# Reading a Helix Against YqfW: A Study Guide in Questions

The target is the putative nucleotidase YqfW; the sequence used may be only one domain of it. The binder is a 90-residue miniprotein. Every structure and every outcome here is calculated, not measured in a laboratory.

Target sequence: MLRLGIDIDGTITAQDTFVPYLNRSFNLSISLNDMTDYDLTKLLNITQEEFWDWMNQNEAIIYKEALLAQHAKQSLDLLKEEHKLIYITARRTHLTDITYEWFDRQNIHYDHIELVGGHHKVEAVKNHNIDLFFEDHHGNAMMIAKEAGIPVILFNSPYNQLPIDSNIIRVNNWLEAVQWMNNNKHHLIRVNN

Starting design: GLDENIAEMKALAQADTEEGKLFSDDFRKELEKMTAKLKELREKYEKDKKSGGEKARKSKKELERHEDRLEFFLYWNYQIFEHKLYKALQ

Predicted complex (target, then binder):
Amino acid sequence: MLRLGIDIDGTITAQDTFVPYLNRSFNLSISLNDMTDYDLTKLLNITQEEFWDWMNQNEAIIYKEALLAQHAKQSLDLLKEEHKLIYITARRTHLTDITYEWFDRQNIHYDHIELVGGHHKVEAVKNHNIDLFFEDHHGNAMMIAKEAGIPVILFNSPYNQLPIDSNIIRVNNWLEAVQWMNNNKHHLIRVNN
Amino acid sequence: GLDENIAEMKALAQADTEEGKLFSDDFRKELEKMTAKLKELREKYEKDKKSGGEKARKSKKELERHEDRLEFFLYWNYQIFEHKLYKALQ
């Protein structure tokens, strides 16, 4: 029995979730491969205030309609039988109801969902005694691995290709993540710092 | 909360460190501007709250909108900072 910390956006949802909305709103033809920098204001040629305003108008519908990452549902259904599934997301708290509704519509089990907003995930990781974390954000993965001292599974993407610490494991999808867990579960059961 | 996050970001961005240098002068200027506006809107709501009614409702709504914008500004710029930090360590 492990306590699994799981990011939502880009981890259990498709990494290109925002792409069609950005293309439509800004008359672009970008793909996920074009999104190699987190500062989208440069790509969009807008101010941060304009981006905030766009996010306020669009974020709720984008998250409501987000598609599952490939193999995520199958893998999470397997993991819930042996593990606690604790979702820890950077989504801001006004998105709480939409987030719970999305999980219900997708029929995805959760033991806990925590929306940390602009707060560091490390405190939530420690408070919930997380044994293994699943992330798509390079900076979050590095911070969690370093500050909480636990392994992190990092889902490969064009935006997260910076070097990683030895306690971070790159996978291409949820099937590879589950395979890594099956091969390493004996070493994970007693992780203490 | 928001006030603690503002204080942390100001301290980080103003520090004479490699981390602090990753923030632009434009970021620092905007953070000061938004913080001053927050103080102004809080004072306005505290005044309007005493009389209640529509005036209090409007000033509360204006304050909450600015708090949301400032929260997002801190959140988004922190995500950019973390990306820059680990890129700079290459």

The starting design meets the target mostly through one long helix, helix 4. At one end, the binder's R65, D68, R69 and F72 lie near the target's E49, W52, D53, N56 and R92. Midway along, Y75 sits by target residues A90, G117 and G118, while W76 and I80 face target D39. Toward the far end, H83, Y86, K87 and Q90 reach the target's H138, M142, L162 and P163.

Each trial makes one or more mutations in the current lead, which is at first the starting design. Mutations are kept only when the resulting design ranks better. Try to answer each question before reading on.

## Helix 4, from W52 to the histidines

Q: Trial 1 makes F73Y. The binder's F73, on helix 4, only grazes target Q48. What does the added hydroxyl do?

A: Predicted binding is unchanged, so the current lead stays as it is. Y73 still only grazes Q48. Elsewhere, the binder's Q79 gains contact with target H137, while R65 loses W52 and D68 loses its hydrogen bonds to W52 and N56. A likely reason for the flat result is that this side chain has little contact to gain or lose.

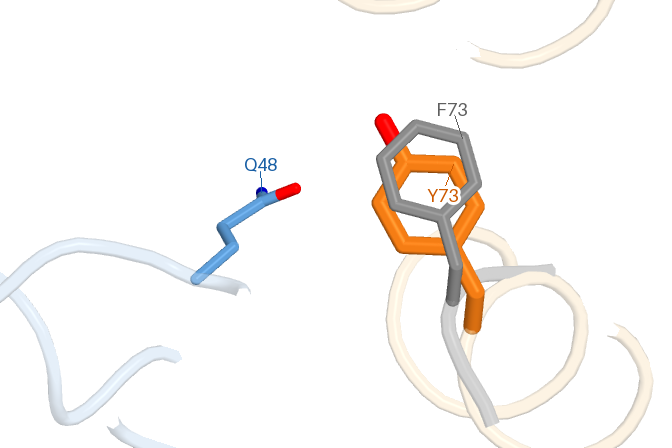
F73Y in close-up, with the old side chain in gray, the new one in orange and target residue Q48 in blue. In every panel, a dashed line is a polar contact in that particular model; the text follows the consensus of the predictions, so the two can differ.

Q: Trial 2 makes Q79E and Y86G together. On the binder, Q79 hydrogen-bonds to target H137, and Y86 lies against target H138, G139 and M142. How does the pair fare?

A: It ranks worse than the current lead, and neither mutation is kept. The model gives no dependable placement for E79 or G86, so new contacts cannot be read. Glycine has no side chain with which to replace the tyrosine's contacts, which may contribute, but the trial cannot separate the two mutations.

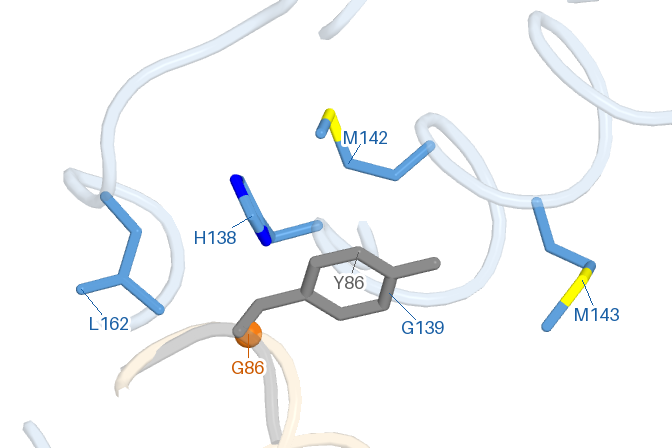
Y86G, with the variant laid onto the earlier design's pose, near target residues H138, G139, M142, M143 and L162.

Q: Trial 3 makes D68L. The binder's D68 hydrogen-bonds to target W52 and N56 and forms a salt bridge with target R92. Can a greasy side chain take its place?

A: Predicted binding is reduced, and the current lead keeps D68. L68 has no reliably modelled contacts. The probable reason is charge: leucine cannot pair with R92 as aspartate does.

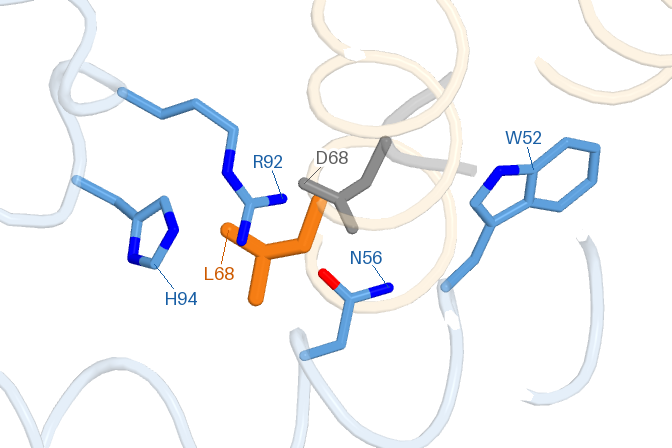
D68L in close-up, with target residues W52, N56, R92 and H94.

## The aromatic stretch facing W52, F51 and D39

Q: Trial 4 makes F72D and H83F. The binder's F72 lies against target F51, W52, M55 and R92, and H83 touches target Y38 and L162. What follows from changing both?

A: The design ranks worse, and the current lead is retained. Neither new residue settles into a trustworthy position. A small charged group seems a poor substitute for a phenyl ring among F51, W52 and M55, though H83F may share the blame.

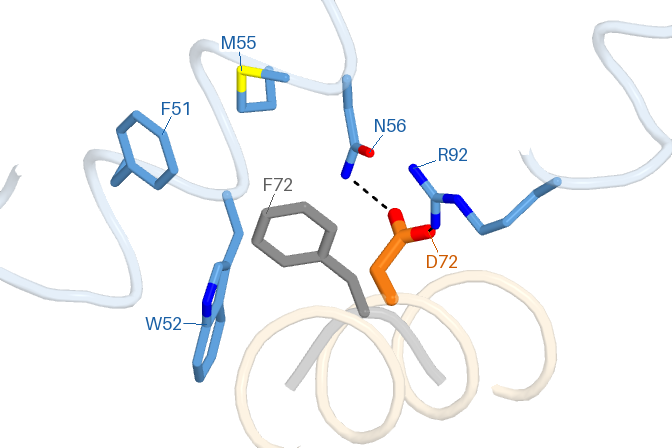
F72D in close-up, with target residues F51, W52, M55, N56 and R92.

Q: Trial 5 makes F72N alone. The phenylalanine has the same four target neighbors, F51, W52, M55 and R92. Does a polar but uncharged side chain do any better?

A: No: against the current lead, predicted binding is again reduced, and F72 remains. The model does not place N72 with confidence. Asparagine is smaller and polar, so it probably cannot replace the ring's greasy contact.

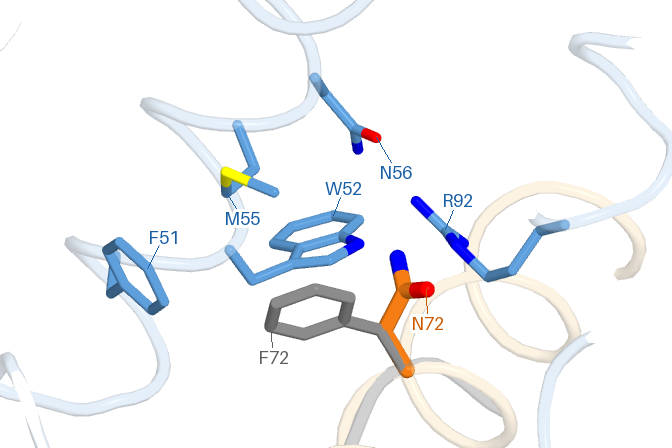
F72N, with the variant laid onto the earlier design's pose, near target residues F51, W52, M55, N56 and R92.

Q: Trial 6 makes I80K. The binder's I80 rests on target D39, an acidic residue. Is a lysine welcome here?

A: It ranks worse than the current lead, so I80 stays. K80 has no dependable modelled contact. On charge alone, lysine near D39 might look attractive, so the contacts do not explain this result.

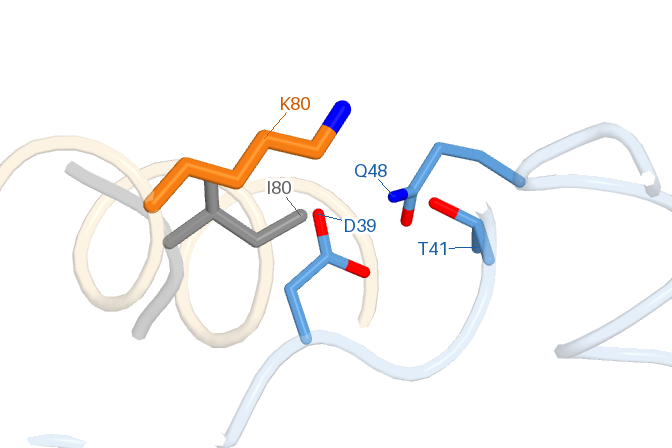
I80K in close-up, with target residues D39, T41 and Q48.

Q: Trial 7 makes W76F. The binder's W76 covers target Y38, D39, L40 and F51. What happens when the larger aromatic gives way to a smaller one?

A: Predicted binding is improved, and W76F joins the current lead. F76 now touches target D39, T41, Q48 and F51. Binder residues Y78 and H83 gain contact with target M143 and D37, while D68 loses its hydrogen bond to N56. Perhaps the smaller ring fits this surface more easily while staying aromatic.

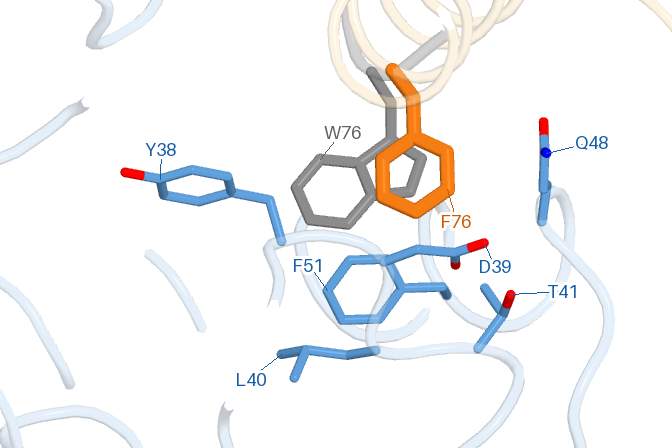
W76F in close-up, with target residues Y38, D39, L40, T41, Q48 and F51.

## The H137 edge

Q: Trial 8 makes Q79L and K84D. In the current lead, the binder's Q79 hydrogen-bonds to target H137 and also rests against it; K84 has no lasting contact with the target. What does the pair do?

A: The pair ranks better, and both mutations are carried forward. L79 only brushes H137, and D84 still lacks a stable partner. Elsewhere, the binder's D68 regains its hydrogen bond to N56 and E71 forms a salt bridge with R92, while Y78 and H83 lose M143 and D37. The new E71 pairing may help, but neither mutation can be credited on its own.

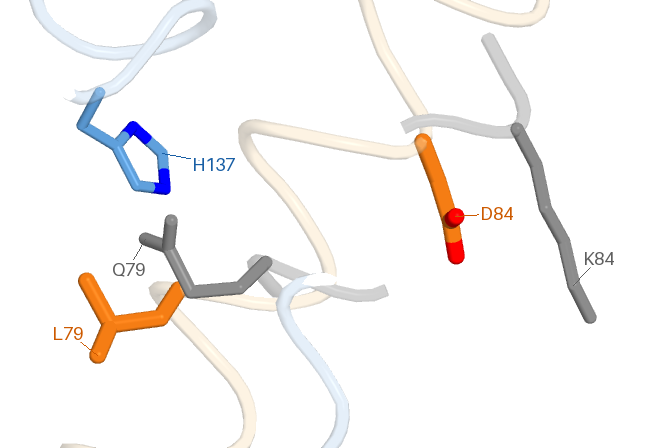
Q79L and K84D in close-up, with target residue H137.

## The W52 surface and R92

Q: Trial 9 makes F72L. The binder's F72 still lies against target F51, W52, M55 and R92. Is greasiness enough without the ring?

A: Apparently not. The variant ranks far worse than the current lead, which keeps F72. L72 has no confidently modelled contacts. Leucine is greasy but not aromatic, so the loss of the flat ring beside W52 is a plausible cause.

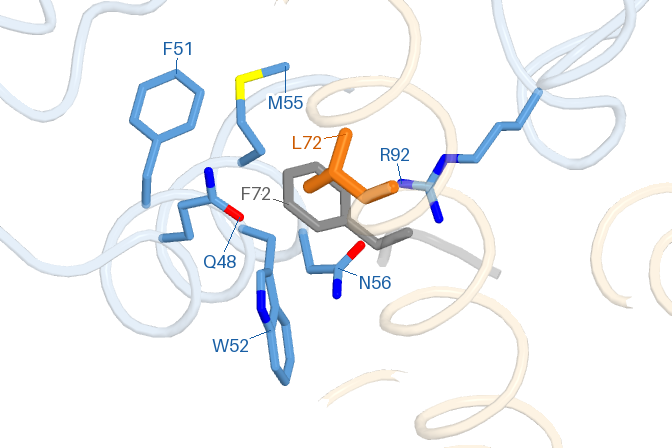
F72L in close-up, with target residues Q48, F51, W52, M55, N56 and R92.

Q: Trial 10 makes F72Y, which keeps a ring at the position touching target F51, W52, M55 and R92 and adds a hydroxyl. Does that suit the site?

A: Predicted binding is greatly reduced, and the current lead does not change. Y72 cannot be placed reliably. Since the ring is kept, the extra polar group is the likely problem, perhaps because this spot has no good room or partner for it.

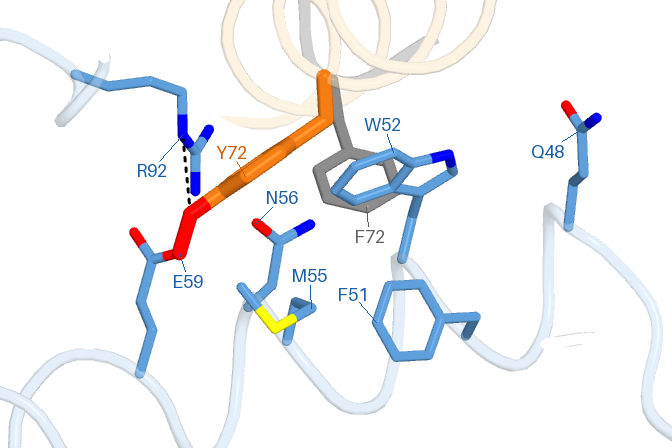
F72Y in close-up, with target residues Q48, F51, W52, M55, N56, E59 and R92.

Q: Trial 11 makes F72M and Y75M. The binder's F72 touches target F51, W52, M55 and R92, while Y75 touches target A90, R92 and G118. Can two flexible, greasy side chains stand in for two rings?

A: The double variant ranks far worse, and the current lead keeps both aromatics. Neither methionine has a contact that can be trusted. Losing both rings is a reasonable explanation, but the trial does not show how much each position contributes.

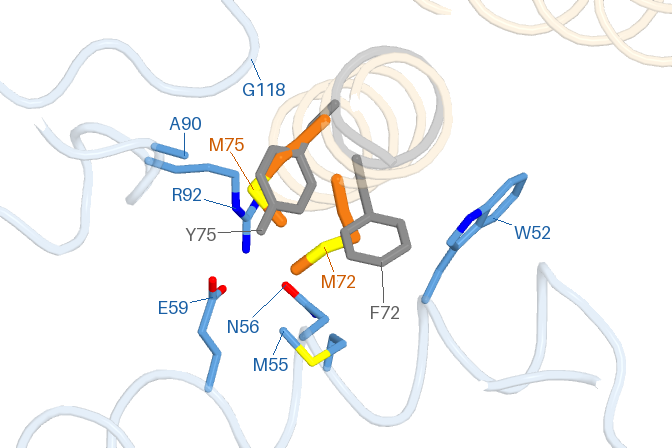
F72M and Y75M in close-up, with target residues W52, M55, N56, E59, A90, R92 and G118.

Q: Trial 12 makes D68L again, now in the improved lead. The binder's D68 hydrogen-bonds to target W52 and N56 and pairs with target R92. Does the new background alter the answer?

A: It does not rescue the mutation: predicted binding is greatly reduced, and D68 stays in the current lead. L68 has no well-defined placement. As before, the missing negative charge near R92 is the likeliest reason.

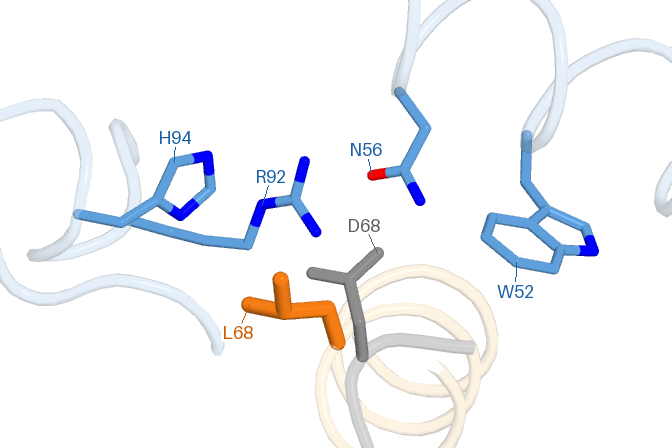
D68L in close-up in the later lead, with target residues W52, N56, R92 and H94.

Q: Trial 13 makes R69D. The binder's R69 rests on target E49 and W52 and forms a salt bridge with E49. What happens when its charge is reversed?

A: The variant ranks better, and R69D enters the current lead. D69 now pairs with target R92, and the whole binder shifts. D26, on helix 3, gains contact with target T47 and Q48, including a hydrogen bond to the backbone of Q48. R65 loses W52, and D68 loses its hydrogen bonds to W52 and N56. Opposite charges at D69 and R92 may help, although the shift makes any single cause uncertain.

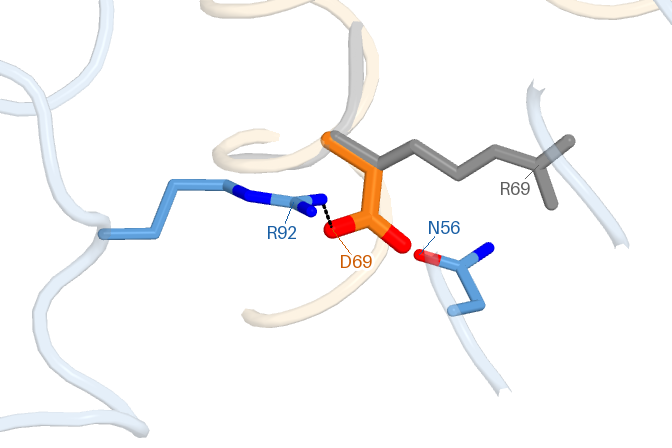
R69D, with the old binder laid onto the new pose, near target residues N56 and R92.

## E49 and the glycine loop

Q: Trial 14 makes K33S. In the shifted pose, the binder's K33, on helix 3, forms a salt bridge with target E49. Can a short, neutral side chain serve instead?

A: The result ranks far worse than the current lead, which keeps K33. S33 shows no dependable contact. Serine has no charge to pair with E49, which probably accounts for at least part of the loss.

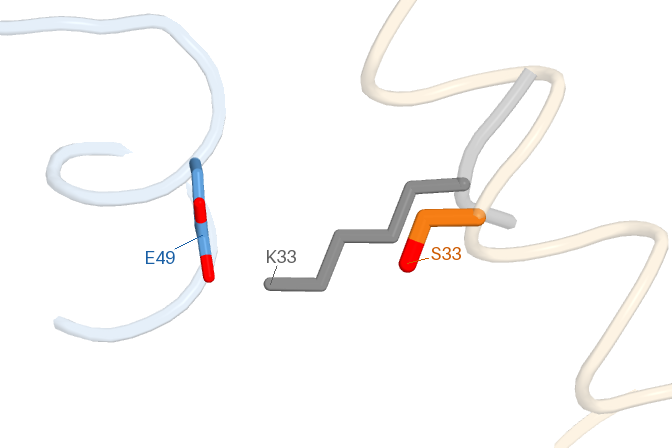
K33S in close-up, with target residue E49.

Q: Trial 15 makes Y75L. The binder's Y75 touches target A90, G118 and H120 and hydrogen-bonds to target N140. What if only a greasy side chain remains?

A: Predicted binding is greatly reduced, and Y75 is retained in the current lead. L75 is not placed with any certainty. Leucine has neither an aromatic ring nor a hydroxyl, so it cannot reproduce the hydrogen bond to N140.

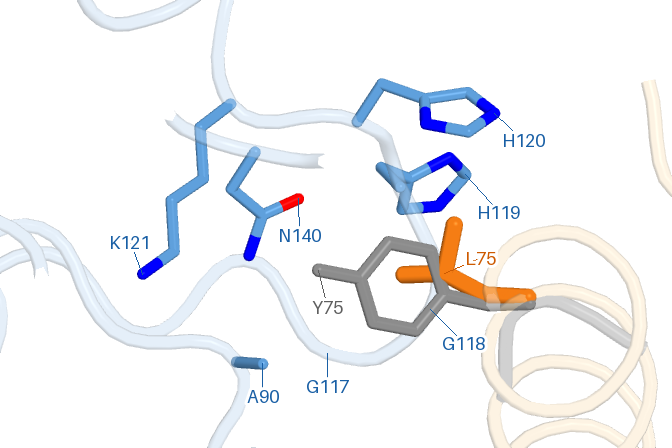
Y75L, with the variant laid onto the earlier design's pose, near target residues A90, G117, G118, H119, H120, K121 and N140.

## Helix 3 over Q48

Q: Trial 16 makes E30Y. The binder's E30, on helix 3, touches target Q48 and E49, which puts two negative charges close together. What does a neutral aromatic do here?

A: It ranks better, and E30Y becomes part of the current lead. Y30 keeps Q48 and E49 and adds target W52, while the binder's N77 loses its hydrogen bond to Q48. The likely gain is an aromatic contact with W52 in place of a charge that E49 would repel.

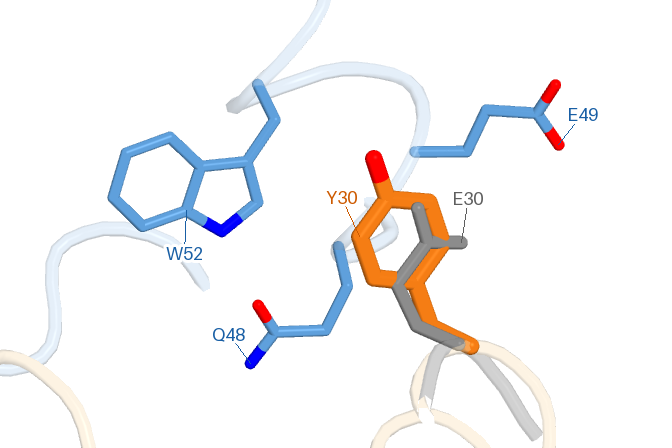
E30Y in close-up, with target residues Q48, E49 and W52.

## The L162 end and the charged flanks

Q: Trial 17 makes Y78R and K87A. The binder's Y78 has only a faint contact with target H120, and K87 rests on target L162. How much depends on them?

A: Predicted binding is unchanged, and the current lead keeps Y78 and K87. R78 finds no lasting partner, but A87 still touches L162. The binder's L79 gains G139 and H83 gains H138. Little contact is lost at either position, which fits the flat result.

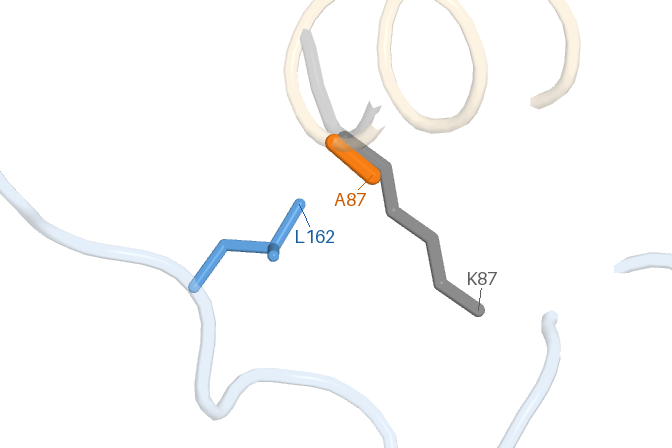
K87A in close-up, with target residue L162.

Q: Trial 18 makes D69R and D84T. The binder's D69 pairs with target R92. D84 now forms a salt bridge with target K42, though it also sits near the like-charged D37. What happens when both acids go?

A: The variant ranks about level with the current lead, which keeps both aspartates. R69 rests on target N56 with its positive charge near R92, and T84 has no stable contact. The binder's D68, F72 and H83 gain contact with R92, G117 and H138, while R65 loses H94. These gains may offset the lost salt bridges, but the contacts do not settle it.

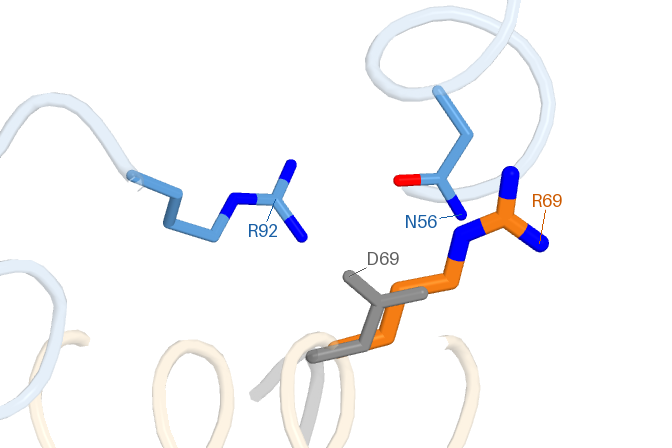
D69R in close-up, with target residues N56 and R92.

## The leading design as a whole

The best design overall is the one from trial 16. It carries W76F, Q79L, K84D, R69D and E30Y, and it ranks far better than the starting design, with a confidently modelled interface.

Final design: GLDENIAEMKALAQADTEEGKLFSDDFRKYLEKMTAKLKELREKYEKDKKSGGEKARKSKKELERHEDDLEFFLYFNYLIFEHDLYKALQ

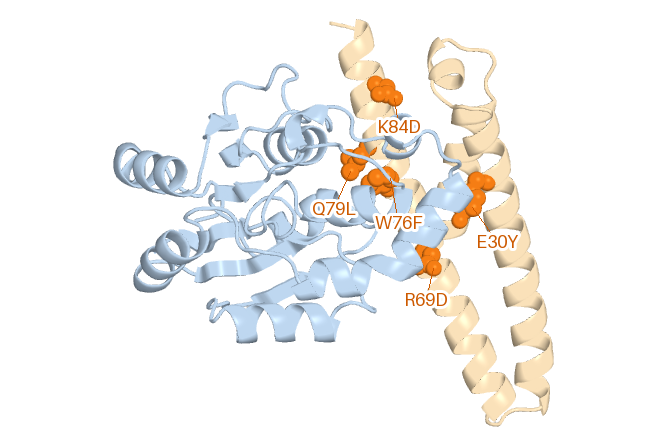
The whole final complex, with the target in pale blue, the binder in pale orange and the side chains that differ from the start shown as orange spheres.

## What this target wants from a binder

The predictions favor an aromatic core on helix 4. Position 72 is the strictest: it wants phenylalanine, beside the target's W52, A90, R92 and G118. Asparagine, leucine and tyrosine each reduce predicted binding there, and aspartate and methionine do so in company with other mutations. Position 75 wants tyrosine, which touches the glycine loop and hydrogen-bonds to N140; leucine fails alone, and methionine fails alongside F72M. Position 76 favors phenylalanine over tryptophan, and position 80 favors isoleucine over lysine.

Charge matters at the edges. K33 suits E49, and serine there is costly. Aspartate is preferred to leucine at position 68, though its modelled contacts come and go as the pose changes. On helix 3, tyrosine at position 30 is favored over glutamate, reaching W52 without placing a negative charge beside E49. Aspartate at position 69 ranks better than arginine when tested alone, but reverting it together with D84T costs nothing, so that preference is tentative.

Other lessons are looser. Leucine at 79 and aspartate at 84 help as a pair, with the credit undivided. Y86 touches H138, M142, L162 and P163, but its loss is tested only alongside Q79E. Position 73 accepts phenylalanine or tyrosine, and changing 78 and 87 together makes no clear difference.

For a new binder, the predictions favor keeping the rings at 72 and 75 and matching charges to E49 and R92. They advise against polar replacements at 72, a lysine at 80, and trading the charged groups at 33 and 68 for neutral ones.